# Redesigning an antibody against a thioredoxin family protein, one mutation at a time

Our target today is a thioredoxin family protein from the Terrabacteria group, and our binder is an antibody Fv, a heavy-chain and a light-chain variable domain.

Target sequence: MKIVKISAIWCGGCLVMNKVWENIKRNYPSIEIISLDFDMDSEEVEKYNVGEILPVTIFYKNDNEVKRINGEVKEQVLIDVIEELK

Starting antibody: VH: QVQLVQSGAEVKKPGASVKVSCKASGYTFTLHPISWVRQAPGQGLEWMGVILLNGSTLYAQKLQGRVTMTTDTSTSTAYMELRSLRSDDTAVYYCARFEQRRLDVWGQGTTVTVSS VL: DIQMTQSPSSLSASVGDRVTITCRASEDIRRRLSWYQQKPGKAPKLLIYAASNLQTGVPSRFSGSGSGTDFTLTISSLQPEDFATYYCQQGGLIQTFGQGTKLEIK

Structure prediction before any mutation:
Amino acid sequence: MKIVKISAIWCGGCLVMNKVWENIKRNYPSIEIISLDFDMDSEEVEKYNVGEILPVTIFYKNDNEVKRINGEVKEQVLIDVIEELK
Amino acid sequence: QVQLVQSGAEVKKPGASVKVSCKASGYTFTLHPISWVRQAPGQGLEWMGVILLNGSTLYAQKLQGRVTMTTDTSTSTAYMELRSLRSDDTAVYYCARFEQRRLDVWGQGTTVTVSS
Amino acid sequence: DIQMTQSPSSLSASVGDRVTITCRASEDIRRRLSWYQQKPGKAPKLLIYAASNLQTGVPSRFSGSGSGTDFTLTISSLQPEDFATYYCQQGGLIQTFGQGTKLEIK
Repeated sequence: MKIVKISAIWCGGCLVMNKVWENIKRNYPSIEIISLDFDMDSEEVEKYNVGEILPVTIFYKNDNEVKRINGEVKEQVLIDVIEELK
Repeated sequence: QVQLVQSGAEVKKPGASVKVSCKASGYTFTLHPISWVRQAPGQGLEWMGVILLNGSTLYAQKLQGRVTMTTDTSTSTAYMELRSLRSDDTAVYYCARFEQRRLDVWGQGTTVTVSS
Repeated sequence: DIQMTQSPSSLSASVGDRVTITCRASEDIRRRLSWYQQKPGKAPKLLIYAASNLQTGVPSRFSGSGSGTDFTLTISSLQPEDFATYYCQQGGLIQTFGQGTKLEIK
């Protein structure tokens, strides 16, 4: 399983989720998490067709996108998706 | 109710400085950047700059070196200081909340008049 | 720097008319475009964001379309309160505005 997360330094929801991602990394150390900055990594970010709302969290299974979450969510939402896809 | 309330009108002489305040309420101040926009009499909107969540700033190139944007998180207040004022700095100055790449809430505006 | 050019600079219309205002970006901005309304002596008000999304509380007679470089604001049936100046804005870190379109009563 691979997760791509897209954030920005102007994004308040992204800031709130920093602690959530610390907990996810600690509890799921085998999950590959790729962090992209909307502005600094703009060429790479274009490949994901990101909409108007950040943060964006994209879940991959066997190199296929299987779930996409737009906007700030509670930690349990991410945990539920991870456990479903496991 | 999300609100931005700005300081009152100012009259300045050329060469002076002005510092406009913008007090936020009704939301978590530290989770939304503040942009500043000005409008000269009879003219359009001119973006001045933004102070970002990490404290860094981006300024319009024509104002670089004359403008400083800061925040005081203990009072939920943003500040814009413009130095070395000229007559063409006469304008209404707005603060606005930056929300997901748009300016969704605006202050009432602060008129700054620069005259000799 | 991205330049935003609005057309027309001004227009006159009657209550009930359908009005279209255009905005062109100097380079591809995808859907990162907002529209604002400003009445004399008042702060601007956000109408449309992300090219076509209606801001909460904005009447449904306002609509936006476009992507890339060409964008349109449409008012389907003008009301008396719609006579104002309209601005487009590209939604990058640098937040460039168009020069404005003044909509006047005929």

Everything I show is computed: a structure prediction model supplies the poses, and its interface score, rather than any laboratory assay, decides whether a mutant is called better or worse. Residues are numbered straight along each chain as shown, not by an antibody scheme.

## Light-chain R30K

We begin in the first light-chain loop, CDR-L1, with R30K, and the mutant ranks level with the start. Arg30 only grazes the target's Glu46, whereas Lys30 lies against it and forms a salt bridge. Both side chains are positively charged, which probably explains why the swap is tolerated, but the added contact brings no predicted gain. The starting antibody remains the current lead.

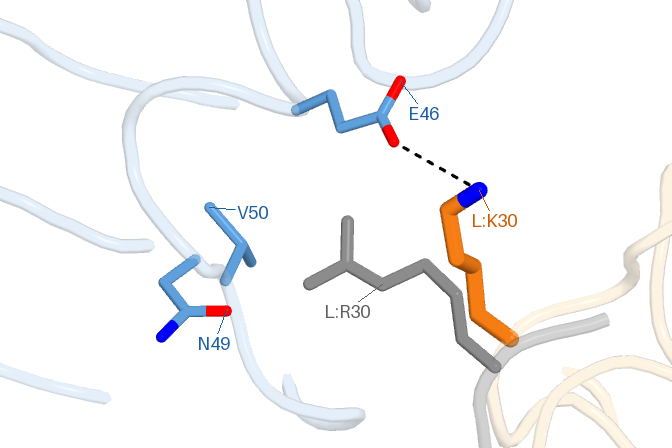
Light-chain R30K, with the old side chain in gray, the new one in orange, and target residues Glu46, Asn49 and Val50 in blue. Here and below, any dashes link polar atoms that lie close in one sampled model; the description keeps to bonds found in a majority of the models.

## Heavy-chain L31H

In the first heavy-chain loop, CDR-H1, L31H is strongly disfavored by the calculation: the mutant ranks far worse. Leu31 rests against the target's Gly12, Leu15 and Val16, and its backbone hydrogen-bonds to the backbone of Gly12. The model cannot place His31 with confidence. Histidine is more polar than leucine, so it likely suits this greasy patch less well. Leu31 stays.

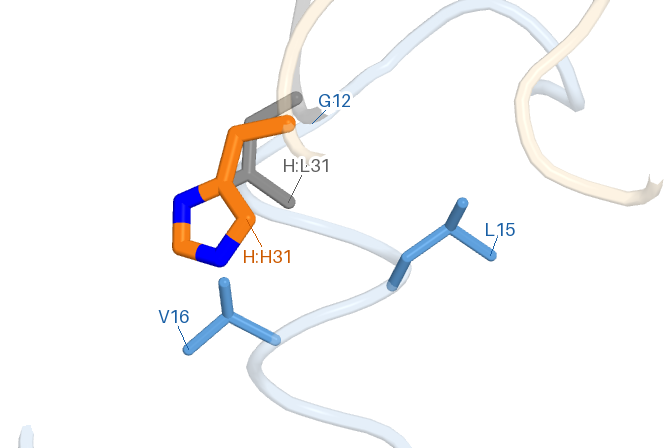
Heavy-chain L31H beside target residues Gly12, Leu15 and Val16.

## Heavy-chain P33A

Two residues along the same loop, P33A is predicted to be harmful, and the mutant ranks worse. Pro33 sits against the target's Trp10. For Ala33 the model offers no pose it trusts, so there are no new contacts from which to read a cause. The current lead keeps its proline.

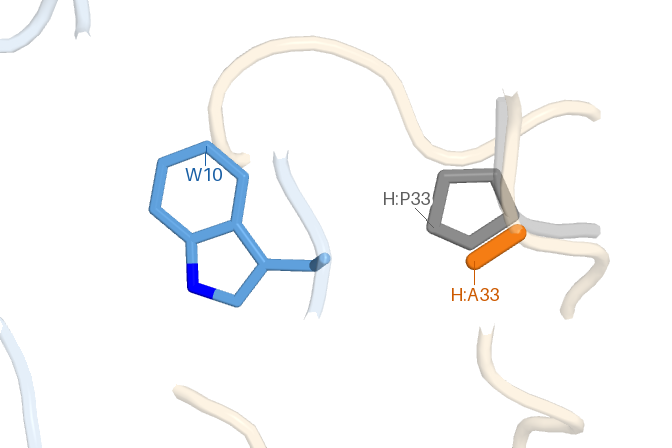
Heavy-chain P33A beside target residue Trp10.

## Heavy-chain R102L

Now to the third heavy-chain loop, CDR-H3, where R102L is predicted to be harmless. Arg102 makes only slight contact with the target's Ile53, and Leu102 makes no lasting contact at all. Elsewhere, heavy-chain Leu53 loses its backbone-to-backbone hydrogen bond with the target's Ile9, yet the ranking holds. A side chain that contributes little at the interface is probably easy to replace. We do not carry the mutation forward.

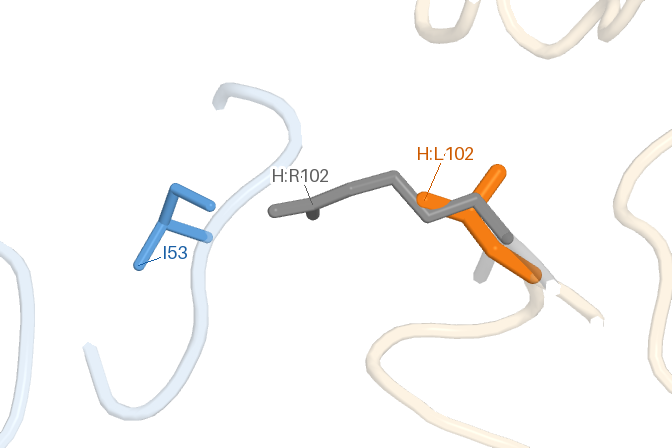
Heavy-chain R102L beside target residue Ile53.

## Heavy-chain N54D

In the second heavy-chain loop, CDR-H2, N54D leaves predicted binding essentially unchanged. Asn54 lies against the target's Ile9, and Asp54 merely brushes it. The two side chains are close in size, though aspartate carries a negative charge; neither that charge nor the thinner contact shifts the ranking here. The current lead retains Asn54.

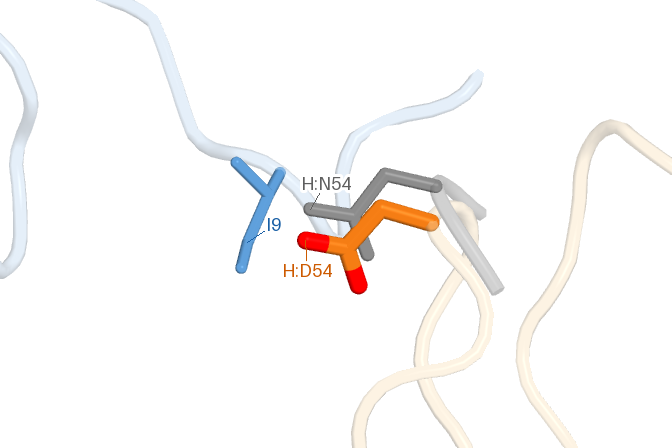
Heavy-chain N54D beside target residue Ile9.

## Light-chain Y49F

Next comes a light-chain framework position, outside the loops. Y49F makes no real difference to the ranking. Neither Tyr49 nor Phe49 keeps a stable contact with the target, so removing the tyrosine's hydroxyl probably costs nothing the interface depends on. The current lead is unchanged.

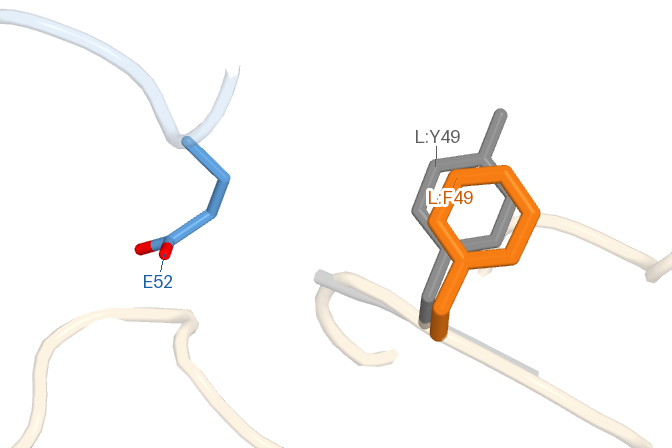
Light-chain Y49F, with target residue Glu52 drawn.

## Heavy-chain F98D

Back in CDR-H3, F98D is a drastic change on paper, but the calculation scores the mutant about even with the current lead. Phe98 lies against the target's Trp10; Asp98 has no lasting contact with the target. We might expect losing an aromatic contact to hurt, and the contacts do not explain why it doesn't. Phe98 is kept all the same.

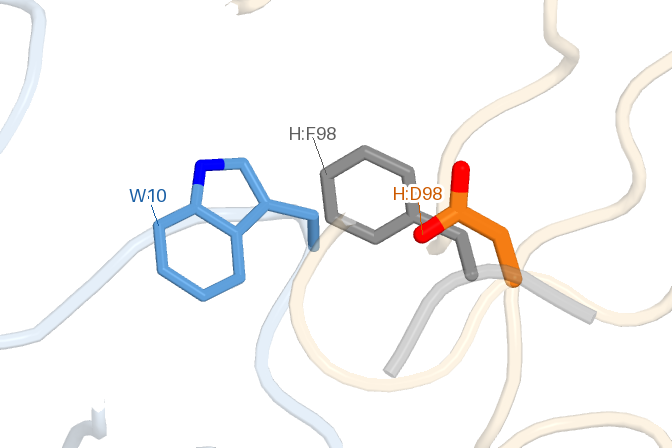
Heavy-chain F98D beside target residue Trp10.

## Heavy-chain L31D

We return to heavy-chain position 31, this time with an acid. Predicted binding is weaker for L31D. Leu31 covers the target's Gly12, Leu15 and Val16, while Asp31 has no reliably predicted placement. A negative charge is probably a poor match for the nonpolar side chains of Leu15 and Val16, much as polar histidine seems to be. The current lead holds on to Leu31.

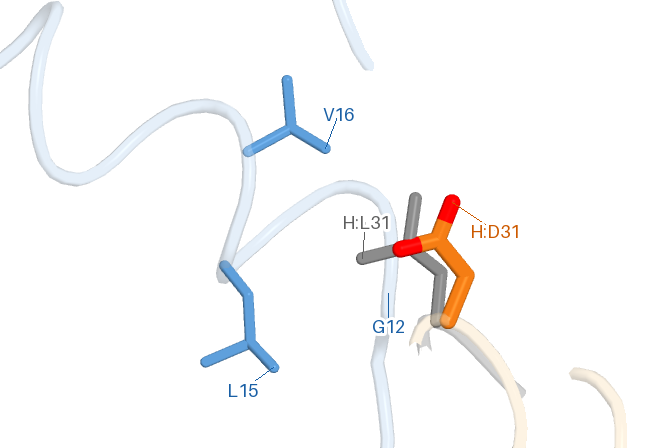
Heavy-chain L31D beside target residues Gly12, Leu15 and Val16.

## Heavy-chain R101F

In CDR-H3, R101F ranks better and becomes the current lead. Arg101 lies across the target's Trp10 and Phe38, and its side chain hydrogen-bonds to the backbone of Glu52. Phe101 gives up that bond but covers Trp10, Phe38 and Glu52.

The light chain gains too: Arg31 now rests against Glu52, and the side chain of Arg32 hydrogen-bonds to the backbone of Val50 and Gly51. An aromatic ring likely suits the aromatic pair Trp10 and Phe38, though we can't separate its share from the light-chain gains.

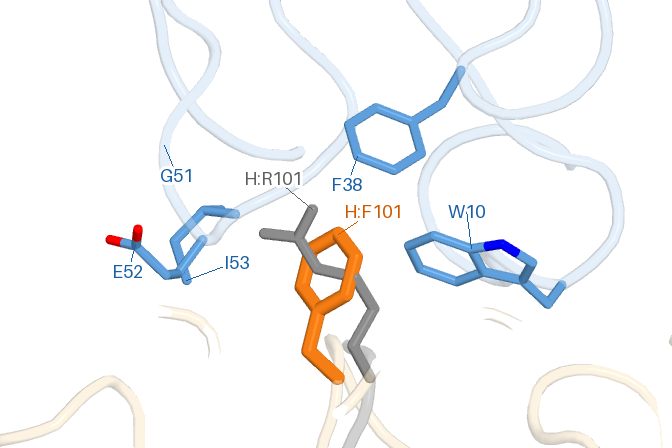
Heavy-chain R101F beside target residues Trp10, Phe38, Gly51, Glu52 and Ile53.

## Heavy-chain N54D, on the new lead

With Phe101 in place, N54D comes round again, and this time it is predicted to be helpful. The mutant becomes the current lead. Yet Asn54 and Asp54 both do no more than graze the target's Ile9. The one listed gain is in the light chain, where Arg32 now lies against Glu52. The contacts at position 54 itself don't account for the improvement, so what we learn is that the same mutation can score differently in a different background.

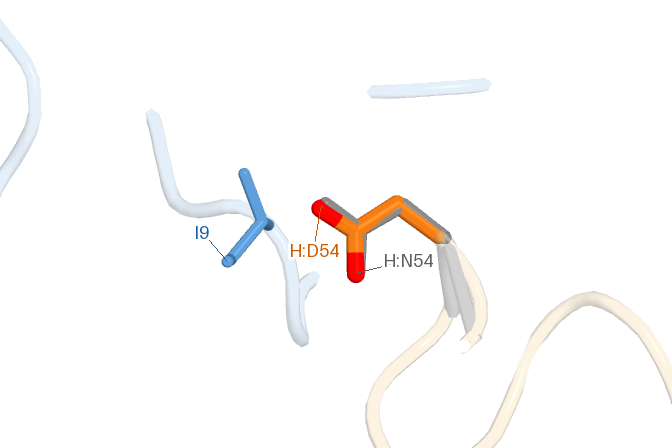
Heavy-chain N54D beside target residue Ile9, on the lead that carries Phe101.

## Heavy-chain D54W

From that small acid we go to the largest side chain available. D54W brings a large predicted loss. Asp54 touches Ile9 only lightly, whereas Trp54 rests against the target's Leu15. So the mutant gains a contact here and still ranks far worse.

Meanwhile, light-chain Arg32 no longer lies against Glu52. Tryptophan's bulk may disturb the surrounding fit, but that is an inference. Asp54 stays in the current lead.

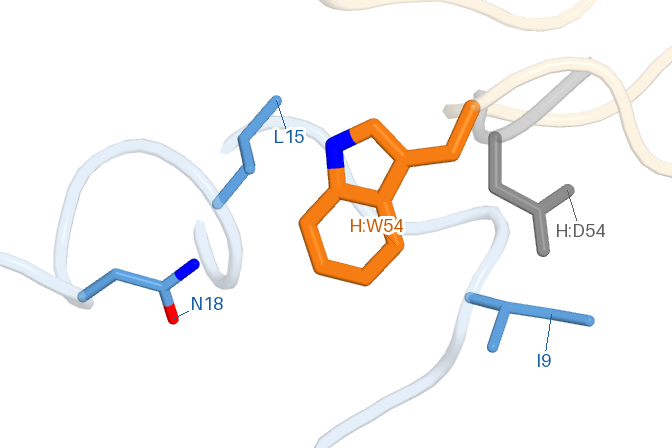
Heavy-chain D54W beside target residues Ile9, Leu15 and Asn18.

## Light-chain R30N

In CDR-L1, R30N is heavily disfavored by the calculation. In the current lead, Arg30 forms a salt bridge with the target's Glu46 and a hydrogen bond with Asn49. Asn30 keeps the hydrogen bond but, being uncharged, cannot form the salt bridge.

Other contacts move as well. Heavy-chain Phe101 reaches Leu54, but heavy-chain Leu53 loses its backbone hydrogen bond with Ile9, and light-chain Arg31 comes away from Glu52. The missing positive charge is a likely part of the loss, and it fits with lysine being tolerated earlier. Arg30 remains.

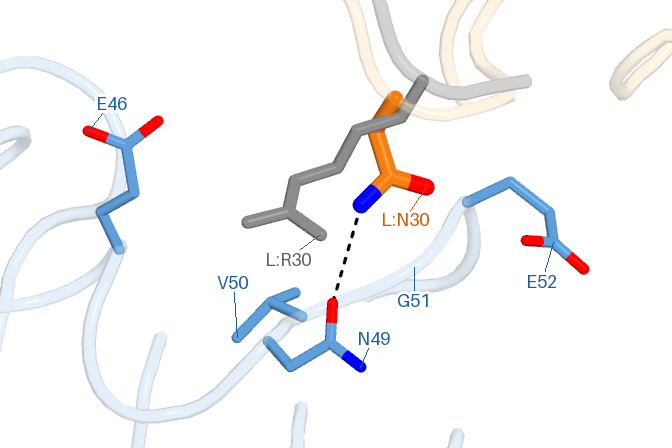
Light-chain R30N beside target residues Glu46, Asn49, Val50, Gly51 and Glu52.

## Heavy-chain F98L

At heavy-chain position 98, F98L is neutral in the ranking. Phe98 and Leu98 both rest against Trp10. Around them, heavy-chain Leu52 picks up Trp10 and Phe101 picks up Leu54, while Leu53 loses both its backbone hydrogen bond with Ile9 and its packing there. Gains and losses may roughly cancel. Together with the aspartate result, this suggests that position 98 is forgiving. The current lead does not change.

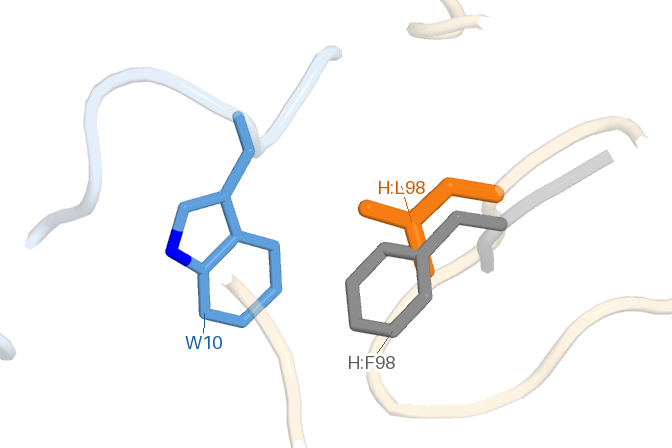
Heavy-chain F98L beside target residue Trp10.

## Heavy-chain P33L

In CDR-H1, P33L is predicted to be very harmful, and the mutant falls far behind the current lead. Pro33 sits against Trp10; Leu33 has no placement the model is sure of. Leucine is the larger side chain, and there may be little room for it beside Trp10, though without a clear pose this remains a guess. Proline stays for now.

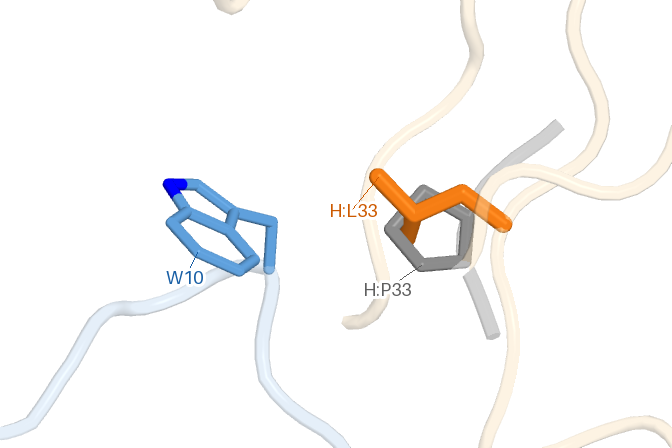
Heavy-chain P33L beside target residue Trp10.

## Heavy-chain F101Y

F101Y adds a single hydroxyl group, and predicted binding is much weaker. Phe101 covers Trp10, Phe38 and Glu52, but the model finds no dependable pose for Tyr101. The extra polar group may be unwelcome in this largely aromatic setting. Even so, the starting antibody manages with a polar arginine here, so polarity alone can't be the whole story. The current lead keeps Phe101.

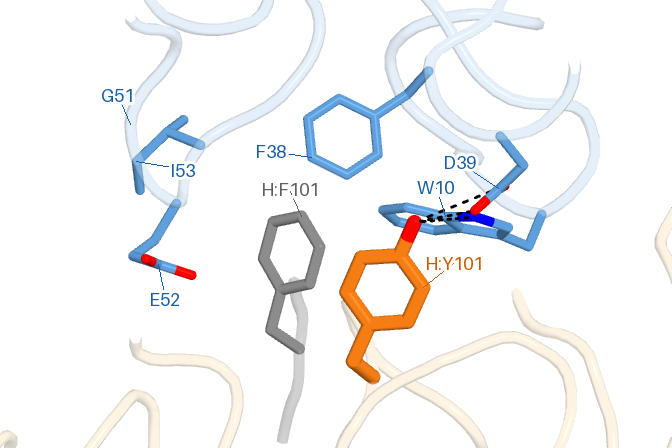
Heavy-chain F101Y beside target residues Trp10, Phe38, Asp39, Gly51, Glu52 and Ile53.

## Heavy-chain P33A, on the new lead

Here P33A returns, now alongside Phe101 and Asp54. It ranks better, the reverse of its first outing, and the mutant becomes the current lead. Ala33 has a clear pose and still rests against Trp10, as Pro33 does. Nearby, Asp54 settles against Ile9, and Phe101 extends its contact to Leu54.

The smaller side chain may let its neighbors sit closer. Whether Phe101, Asp54 or both make the difference between the two outings, these mutants can't tell us.

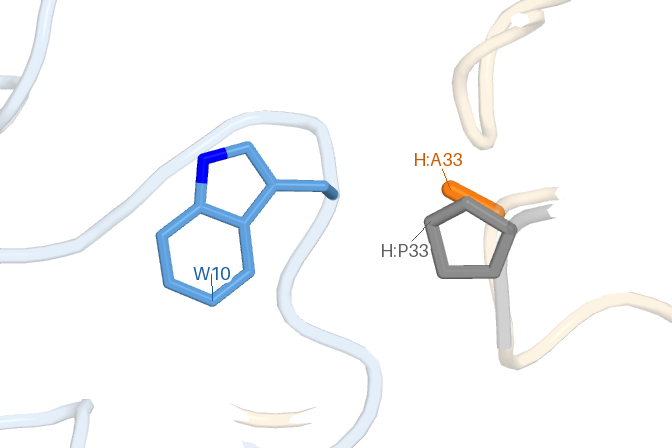
Heavy-chain P33A beside target residue Trp10, on the lead that carries Phe101 and Asp54.

## Heavy-chain L52Q

In CDR-H2, L52Q gives a predicted gain, and we carry it forward. Leu52 lies against the target's Ile9 and Trp10. Gln52 keeps both contacts, and its side chain adds a hydrogen bond to the backbone of Trp10. Light-chain Leu93 also comes to rest against Trp10. Glutamine's polar end likely helps, since leucine's side chain cannot form a hydrogen bond.

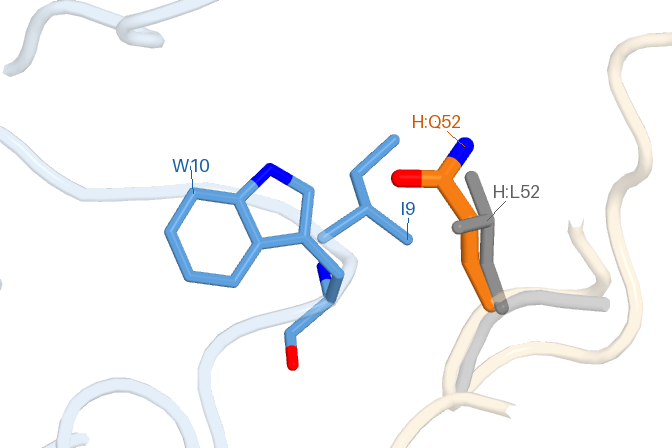
Heavy-chain L52Q beside target residues Ile9 and Trp10.

## The final design

The overall best design combines four heavy-chain mutations, R101F/N54D/P33A/L52Q, with an unchanged light chain. It ranks far better than the starting antibody, and its interface is predicted with confidence.

Final antibody: VH: QVQLVQSGAEVKKPGASVKVSCKASGYTFTLHAISWVRQAPGQGLEWMGVIQLDGSTLYAQKLQGRVTMTTDTSTSTAYMELRSLRSDDTAVYYCARFEQFRLDVWGQGTTVTVSS VL: DIQMTQSPSSLSASVGDRVTITCRASEDIRRRLSWYQQKPGKAPKLLIYAASNLQTGVPSRFSGSGSGTDFTLTISSLQPEDFATYYCQQGGLIQTFGQGTKLEIK

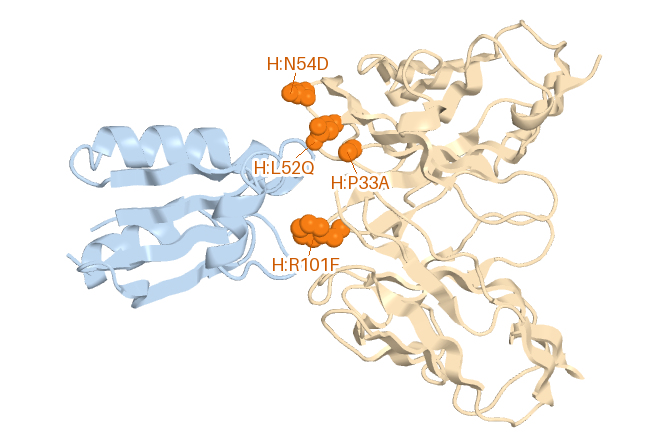
The whole final complex, with the target in pale blue, the binder in pale orange, and the side chains that differ from the start as orange spheres.

## What this target wants from a binder

The target's Trp10 is the center of this interface. In the final model, heavy-chain Ala33, Gln52, Leu53, Phe98 and Phe101 all touch it, as does light-chain Leu93. What the predictions favor around it differs by position.

At heavy-chain 101 they favor phenylalanine, against Trp10 and Phe38; tyrosine is to be avoided. At 33 they favor a small residue, but only once Phe101 and Asp54 are present, and they disfavor leucine. At 52 they favor a side chain that can both lie against Ile9 and Trp10 and hydrogen-bond to the backbone, as glutamine does. Position 98 is permissive: leucine and even aspartate cost nothing in the backgrounds where they are tried.

Beside this center, the patch of Gly12, Leu15 and Val16 calls for a nonpolar residue at heavy-chain 31. Leucine serves, while histidine and aspartate both rank lower. At heavy-chain 54, aspartate is neutral at first and helpful later, and bulky tryptophan is best avoided, even though it finds a contact of its own.

On the light-chain side, the acidic Glu46 favors a positive charge at position 30. Lysine matches arginine in the starting antibody, and asparagine is costly in a later lead. Arg31 and Arg32 reach Glu52 and the backbone of Val50 and Gly51, but neither is mutated here, so their importance is only suggested.

Two habits are worth taking away. Don't simply count contacts, because Trp54 gains one and ranks far worse, while Asp98 loses one and holds level. And retest a mutation when its surroundings change: N54D and P33A both fare better in the later background than in the first.